# Side-chain swaps in a nanobody against a NIPSNAP domain-containing protein

Target, a NIPSNAP domain-containing protein from Bacillaceae: MVIYRVKTYKISEKNLELFNEFFIQYLFPNQIKNGSSLIGRWVNSSKNKVTAIWAYENYNHYEEIERKIRQTKMHKEAKKRKKELPKLFISSSQEFWEMTGDYKEKERNSSETVDI

Starting nanobody, numbered sequentially along the chain: QVQLQESGGGLVQPGGSLRLSCAASGFISSADAMRWYRQAPGEEREFVAFIDGSGSYTNYADSVKGRFTISRDNGKNTLYLQMNSLKPEDTAVYFCVADDAFGDESWGQGTQVTVSS

The predicted pose of the binder on its target:
């Protein structure tokens, strides 16, 4: 059963841009290359919380991906870079969720994409 | 940086029980996943149990399912492993492992569990 990993970070607004840059350069590419699927990554209106949601086929798929990532050169580079940066977030949390149903519309011609 | 300190290991007879604890300090451990690993002499480290940040989602290695229970108390920043029905093959050094928000691991020093008659 597909599971969703929900990660939420409490941040100081001054660090949002740096956190986003670190994510794009070091975290996102490594996750994607190793098989993770990002559902989305959002910031709240006050710009003091960031939430990312990832989808996995099951728990073992999640663990396999995390194990592969930890063995990569990019992970080692990210680890080094993190030590050079100020603290990017104040705290974080992680939970694993399941969907309550299928909420997607049936396939149709669509003129709109998600606005940000 | 997360600092991890395990306790509760010892010598126990087959069929006995032990409760391991792991105290976490540094940034909030309630935010990240935690695991127990173990390593027997001459063996590679082996996954034992996983718990998510809230403590509600858990997963176990097949060899310990039904005998071991992982839990956490986020108010005390402490991870636990309740080990019941211990067998000689459970003999190992047990490690507490915490993931930070970037997927980097912090490892404790380990606590010895010996199951012997």

All structures and effects on binding here are computed from a model's assessment of the interface, not measured.

## Round 1: Asp99→Glu/Glu105→Trp

In the nanobody's CDR3, Asp99 grazes the target's Tyr62 and Arg70, while Glu105 forms a salt bridge with Arg70. Swapping both brings a large predicted gain, and the pair enters the baseline.

Trp105 lies against the target's Glu66, Arg67 and Arg70. Glu99 hydrogen-bonds to the target's Gln94, despite sitting near the like-charged Glu66. A broad ring plausibly suits the long side chains of this helix, though either swap could be responsible.

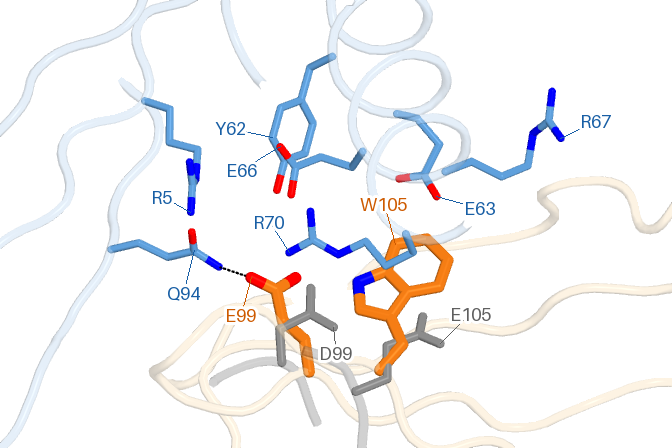
Glu105→Trp/Asp99→Glu near the target's Glu66, Arg67, Arg70 and Gln94, with old side chains gray, new ones orange and target residues blue. In every panel, a dashed line is a polar contact in that particular model; some don't hold up in repeat predictions, and the text doesn't count them.

## Round 2: Tyr57→Phe/Glu99→Asp

Tyr57 in CDR2 rests on the target's Tyr59 and Phe96, and Glu99 reaches its Gln94. The modelled interaction gets weaker, so the baseline stands.

Phe57 keeps both aromatic partners, whereas the shorter Asp99 only brushes the target's Arg70. The visible change is at position 99, but that does not establish the cause.

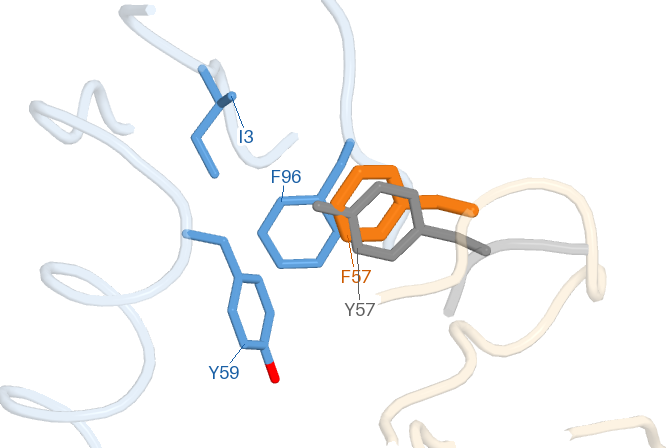
Tyr57→Phe beside the target's Tyr59 and Phe96.

## Round 3: Phe50→Ala/Phe102→Leu

Phe50 in CDR2 meets the target's Tyr59 and Phe96; Phe102 in CDR3 meets its Phe22 and Lys82. This variant is inferior by the score and is dropped.

The nanobody shifts, leaving Ala50 against the target's Glu63 and Leu102 against Lys82. The smaller side chains probably fill the two aromatic patches less well.

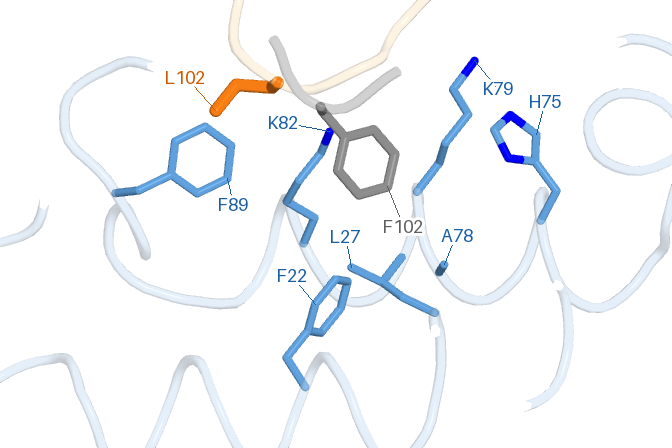
Phe102→Leu among the target's Phe22, Leu27, Lys82 and Phe89.

## Round 4: Asp32→Ala/Trp105→Tyr

Asp32 in CDR1 pairs with the target's Lys7 and hydrogen-bonds to its Ser92, while Trp105 covers the helix around Arg67. A large predicted loss follows, and neither swap is kept.

Ala32 has no lasting partner. Tyr105 packs and hydrogen-bonds with the target's Arg70 but leaves Glu66 and Arg67. Lost polar anchoring and reduced coverage may both contribute.

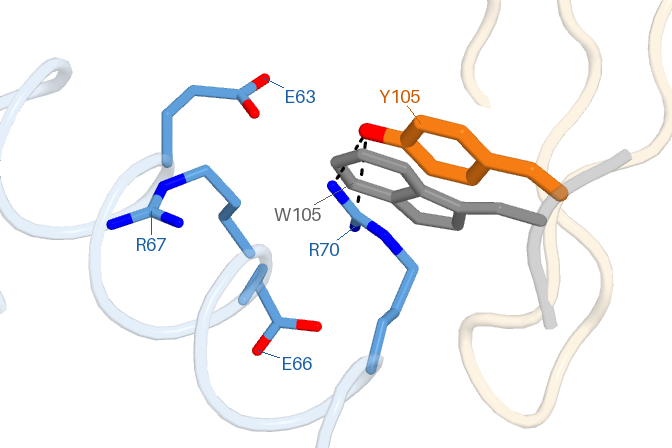
Trp105→Tyr beside the target's Glu66, Arg67 and Arg70.

## Round 5: Ala33→Leu/Gly53→Thr

Ala33 in CDR1 hardly reaches the target's Gln94, and Gly53 in CDR2 has no stable contact. The modelled interaction gets stronger, and both swaps join the baseline.

Leu33 packs against the target's Gln94. Thr53 touches the target's Ser93 and hydrogen-bonds to the Gln94 backbone, including through its own main chain. The nanobody's Asp32 also engages Gln94. Together, the larger residues appear to seat both loops more snugly along this strand.

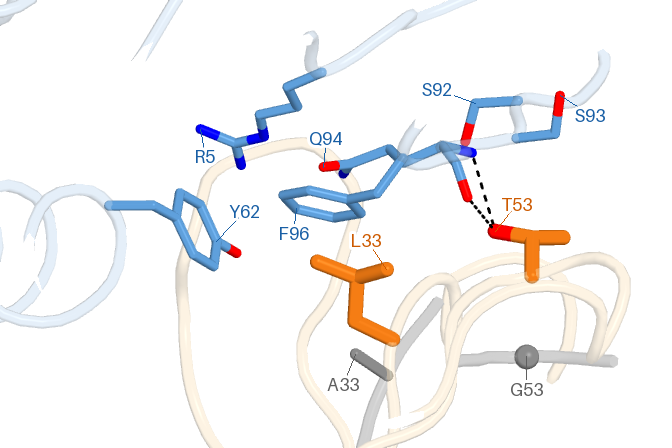
Ala33→Leu/Gly53→Thr near the target's Ser93, Gln94 and Phe96.

## Round 6: Tyr57→Phe/Glu99→Ser/Gly103→Asn

Tyr57 sits on the target's Tyr59 and Phe96. Glu99 now pairs with the target's Arg5 but remains near Glu66, and Gly103 in CDR3 skims Arg70 and His75. The result is superior by the score, so all three swaps carry forward.

Phe57 holds the same partners, Ser99 makes no steady contact, and Asn103 packs and hydrogen-bonds with the target's Glu66 and Arg70. An amide can both donate and accept hydrogen bonds, which suits these oppositely charged neighbours. Relief of repulsion at 99 may help too. Phe57 has now accompanied both a predicted loss and a predicted gain, so its own effect is unclear.

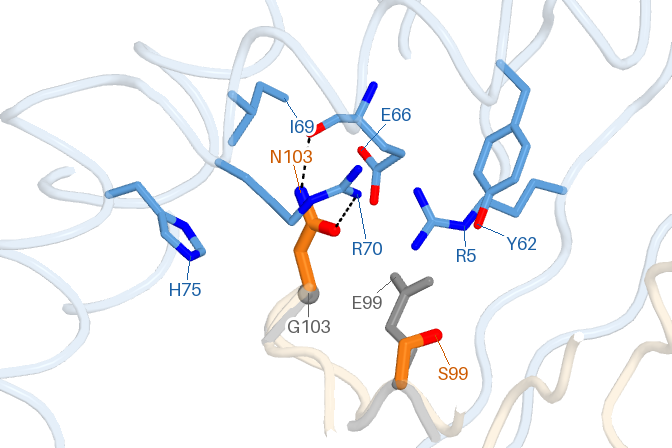
Gly103→Asn/Glu99→Ser near the target's Arg5, Glu66 and Arg70.

## Round 7: Asp32→Tyr/Asn103→Tyr

Asp32 hydrogen-bonds to the target's Ser92 and Gln94, and Asn103 links its Glu66 and Arg70. The modelled interaction gets much weaker, leaving the baseline unchanged.

Tyr32 finds no stable partner. Tyr103 reaches the target's Arg5, Lys7 and Gln31 but gives up the hydrogen bonds to Glu66 and Arg70. The new bonds apparently cannot replace what the two compact polar residues supplied.

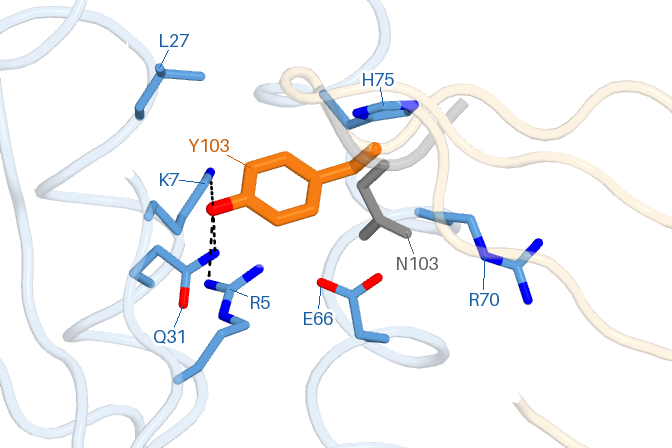
Asn103→Tyr among the target's Arg5, Lys7, Gln31, Glu66 and Arg70.

## Round 8: Asp32→Asn/Leu33→Arg

Asp32 engages the target's Ser92 and Gln94, while Leu33 lies on its Gln94 and Phe96. The pair gives a predicted loss and is set aside.

Asn32, though similar in size to aspartate, loses steady contact. Arg33 bonds with the target's Tyr62 and Glu66 but leaves Phe96 and approaches the positive Arg5. Repulsion and a looser hold on the strand may outweigh the new salt bridge.

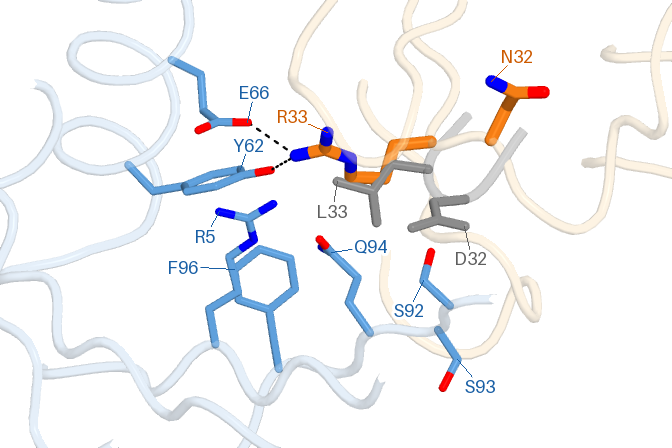
Leu33→Arg/Asp32→Asn near the target's Arg5, Tyr62, Glu66, Ser92 and Gln94.

## Round 9: Asp52→Thr/Ala101→Tyr

Asp52 in CDR2 touches the target's Glu95 and Phe96, hydrogen-bonding to the latter's backbone. Ala101 in CDR3 touches the target's Phe89 and bonds through its main chain to Lys7. Far inferior by the score, the variant is discarded.

Thr52 retains only packing with Phe96, and Tyr101 only packing with Phe89. Both sites lose their hydrogen bonds, perhaps because the new shapes disturb a close fit.

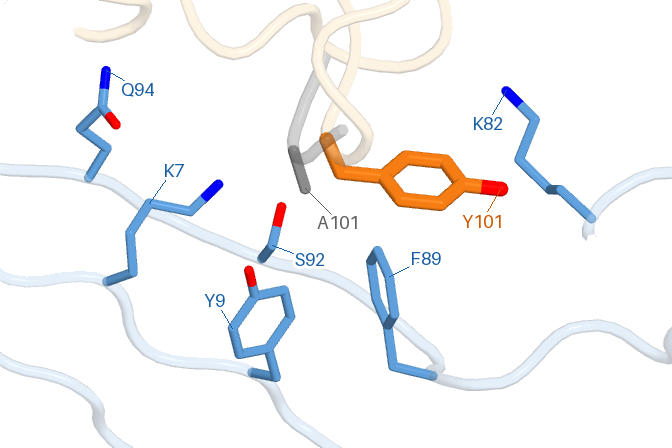
Ala101→Tyr near the target's Lys7, Tyr9 and Phe89.

## Round 10: Leu33→Val/Asn59→Ser/Asp104→Leu

Leu33 contacts the target's Gln94 and Phe96, and Asn59 in CDR2 contacts the target's Tyr59. Asp104 in CDR3 touches the target's Lys79, hydrogen-bonds to His75 and pairs with Lys82. The predicted loss is large, and the baseline stays.

Val33 no longer reaches Phe96, while Ser59 keeps its partner. Leu104 packs along the target's helix from His75 to Lys82 without polar bonds. That lysine-rich patch probably prefers an acid, although the nanobody's Asp32 also loses contacts here.

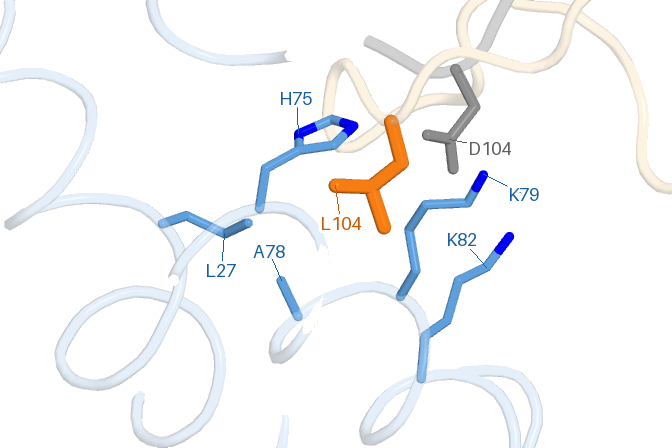
Asp104→Leu beside the target's His75, Ala78, Lys79 and Lys82.

## Round 11: Arg35→Gln/Phe57→Val

Arg35 in CDR1 hydrogen-bonds to the target's Tyr62 and forms a salt bridge with its Glu63. Phe57 rests on the target's Tyr59 and Phe96. The modelled interaction becomes far weaker, and the swaps are rejected.

No reliable binding arrangement emerges, so new contacts cannot be assigned. Removing either the charge or the ring could account for this.

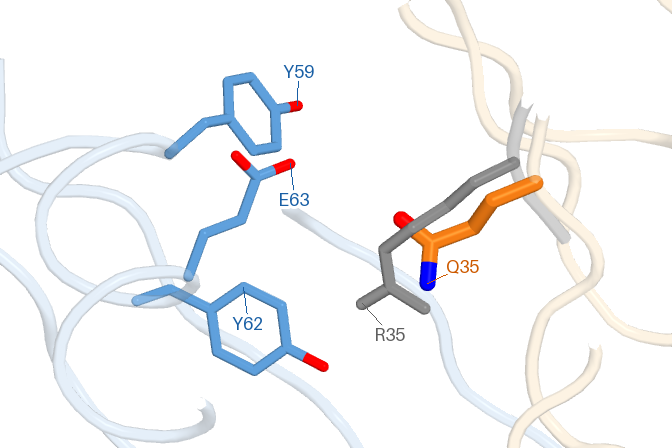
Arg35→Gln near the target's Tyr59, Tyr62 and Glu63.

## Round 12: Arg35→Lys/Phe50→Arg/Phe102→Tyr

Arg35 holds the target's Tyr62 and Glu63. Phe50 nestles among the target's Tyr59, Tyr62 and Phe96, and Phe102 among its Phe22, Leu27, Lys82 and Phe89. This combination is much inferior by the score and is not retained.

Lys35 and Arg50 both pair with Glu63, but neither holds Tyr62, and Arg50 also leaves Phe96. Tyr102 loses Phe22 and Leu27. Added polarity seems a poor exchange for packing in these hydrophobic patches.

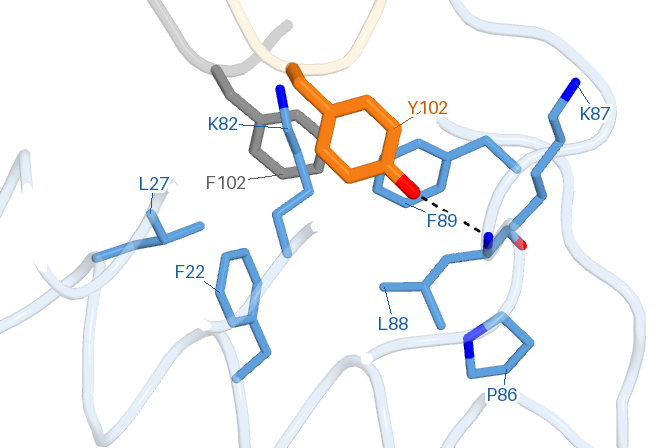
Phe102→Tyr among the target's Phe22, Leu27, Lys82 and Phe89.

## Round 13: Thr53→Ser/Phe102→Leu/Trp105→Tyr

Thr53 follows the target's strand at Ser93 and Gln94, Phe102 occupies the patch around its Phe22, and Trp105 now rests on its Arg70 alone. These conservative swaps produce a predicted loss and go no further.

Ser53 preserves the backbone bonds, and Tyr105 still touches Arg70. Leu102, however, loses the target's Phe22 and Phe89. As in round 3, incomplete filling at 102 is a plausible explanation.

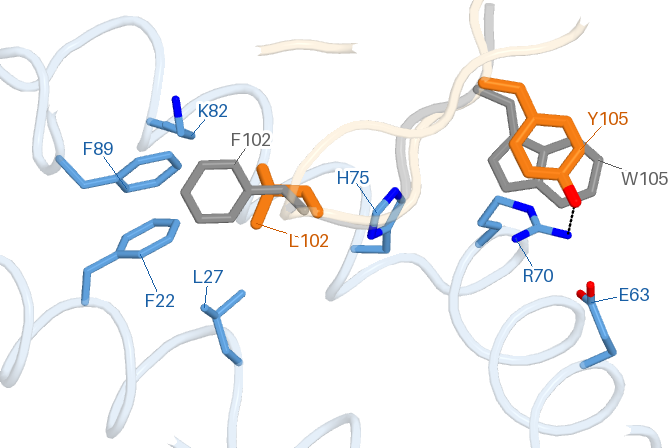
Phe102→Leu/Trp105→Tyr near the target's Phe22, Leu27, Arg70 and Phe89.

## Round 14: Arg35→Met/Asp52→Glu/Asp104→Ala

Arg35 and Asp104 form salt bridges with the target's Glu63 and Lys82 respectively, and Asp52 bonds to the backbone of its Phe96. The outcome is a large predicted loss, so the baseline is retained.

The model cannot place this nanobody with confidence. Removing two charged anchors while lengthening the acid at 52 offers several possible causes.

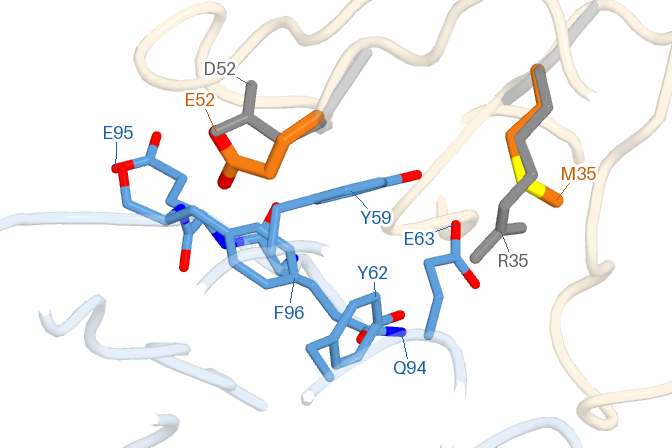
Arg35→Met/Asp52→Glu, laid onto the baseline's pose, near the target's Tyr62, Glu63, Glu95 and Phe96.

## Round 15: Phe57→Tyr/Asn103→Tyr

Phe57 contacts the target's Tyr59 and Phe96, and Asn103 bridges its Glu66 and Arg70. The modelled interaction weakens, and neither swap is adopted.

Tyr57 keeps its partners and adds the target's Ile3. Tyr103 again trades the Glu66 and Arg70 hydrogen bonds for ones with the target's Arg5, Lys7 and Gln31, making it the likelier cause. The steeper predicted loss in round 7 suggests that replacing Asp32 carried its own cost.

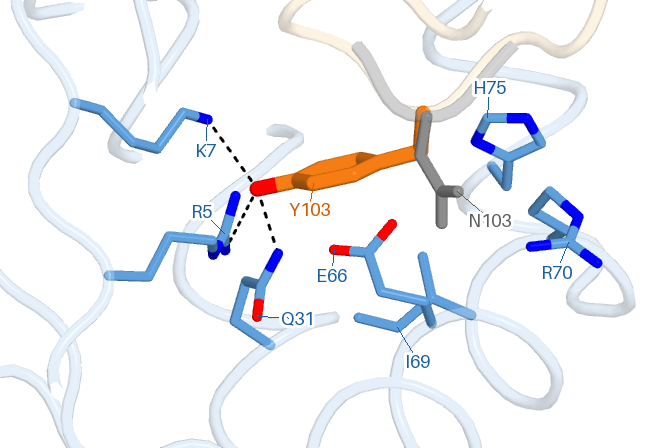
Asn103→Tyr near the target's Arg5, Lys7, Gln31, Glu66 and Arg70.

## Round 16: Thr53→Gly/Asn103→Asp/Trp105→Glu

Thr53 lies against the target's Ser93 and Gln94, Asn103 bonds to its Glu66 and Arg70, and Trp105 covers Arg70. By the score the variant is inferior, and the baseline holds.

Gly53 keeps only the main-chain bond to Gln94. Asp103 pairs with the target's Arg5 and Glu105 with Arg70, but Asp103 sits near the negative Glu66. The salt bridges apparently fail to offset repulsion and lost packing.

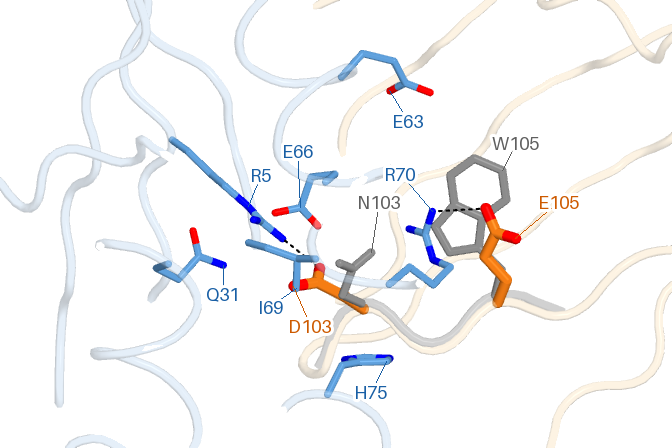
Asn103→Asp/Trp105→Glu near the target's Arg5, Glu66 and Arg70.

## Round 17: Leu33→Ile/Phe57→Lys

Leu33 touches the target's Gln94, Phe57 touches its Tyr59, and both meet its Phe96. The modelled interaction is much weaker, and the pair is dropped.

Both new residues keep those partners, and Ile33 adds the target's Tyr62, so the local contacts explain little. Lysine may substitute poorly for a ring, and the nanobody's Asp32 also loses its hydrogen bond to Gln94.

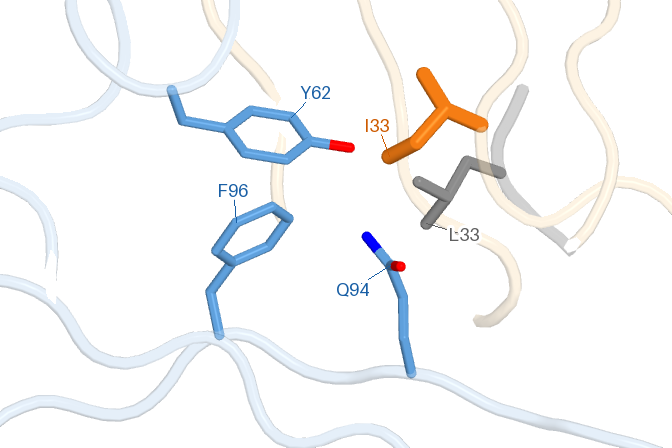
Leu33→Ile beside the target's Tyr62, Gln94 and Phe96.

## Round 18: Arg35→Met/Phe102→Lys

Arg35 engages the target's Tyr62 and Glu63, while Phe102 fills the patch lined by its Phe22, Leu27 and Phe89. A large predicted loss leaves the baseline in place.

No dependable pose is found, as in each round that leaves position 35 uncharged. Lysine at 102 could also be costly, since it would bring a positive charge into a hydrophobic site beside the target's Lys82.

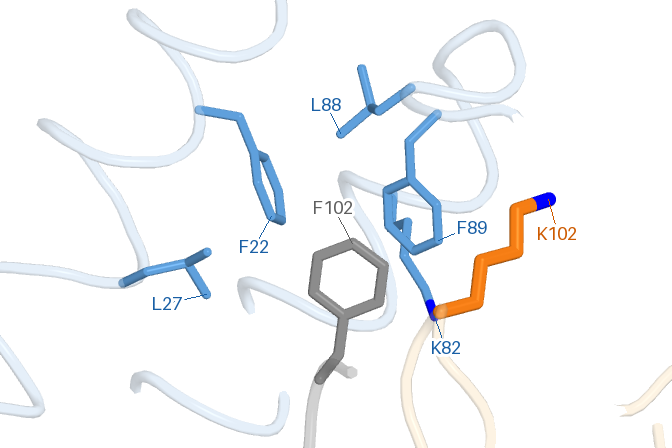
Phe102→Lys, laid onto the baseline's pose, among the target's Phe22, Leu27, Lys82 and Phe89.

## The resulting design

The best design is the baseline from round 6, carrying Ala33→Leu/Gly53→Thr/Tyr57→Phe/Asp99→Ser/Gly103→Asn/Glu105→Trp. It is far superior to the start by the score, and its interface is predicted with confidence.

Final nanobody: QVQLQESGGGLVQPGGSLRLSCAASGFISSADLMRWYRQAPGEEREFVAFIDTSGSFTNYADSVKGRFTISRDNGKNTLYLQMNSLKPEDTAVYFCVASDAFNDWSWGQGTQVTVSS

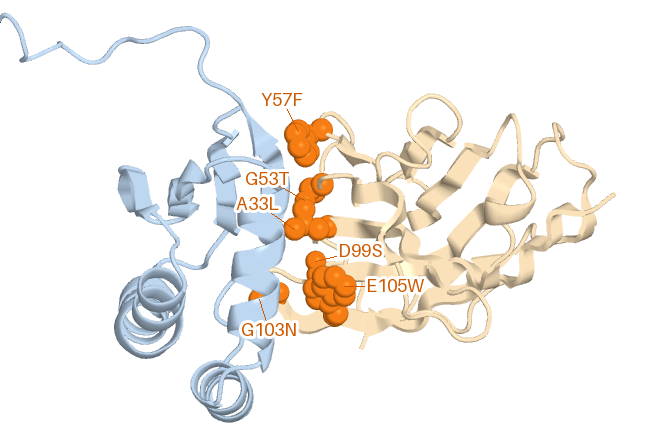
The whole final complex, with the target pale blue, the nanobody pale orange and side chains that differ from the start as orange spheres.

## What this target wants from a binder

Every round combines swaps, so preferences at single positions remain inferences.

The predictions favor aromatic rings at two patches: the binder's Phe50 and Phe57 against the target's Tyr59 and Phe96, and its Phe102 against the target's Phe22, Leu27 and Phe89. Along the target's strand from Ser92 to Phe96, they favor short acids at binder positions 32 and 52 for hydrogen bonding, with Leu33 and Thr53 for close packing. A small Ala101 keeps the binder's backbone bonded to the target's Lys7.

On the helices, they favor matched charges, with the binder's Arg35 facing the target's Glu63 and its Asp104 facing Lys82. Near the target's Glu66 and Arg70, the preferred set is a small neutral residue at binder position 99, an amide at 103 and a broad ring at 105.

The predictions argue against neutralizing the binder's Asp32, Arg35 or Asp104, shrinking or charging its interface phenylalanines, and placing bulky rings at 101 or 103. New salt bridges also deserve caution where they displace packing or bring like charges together.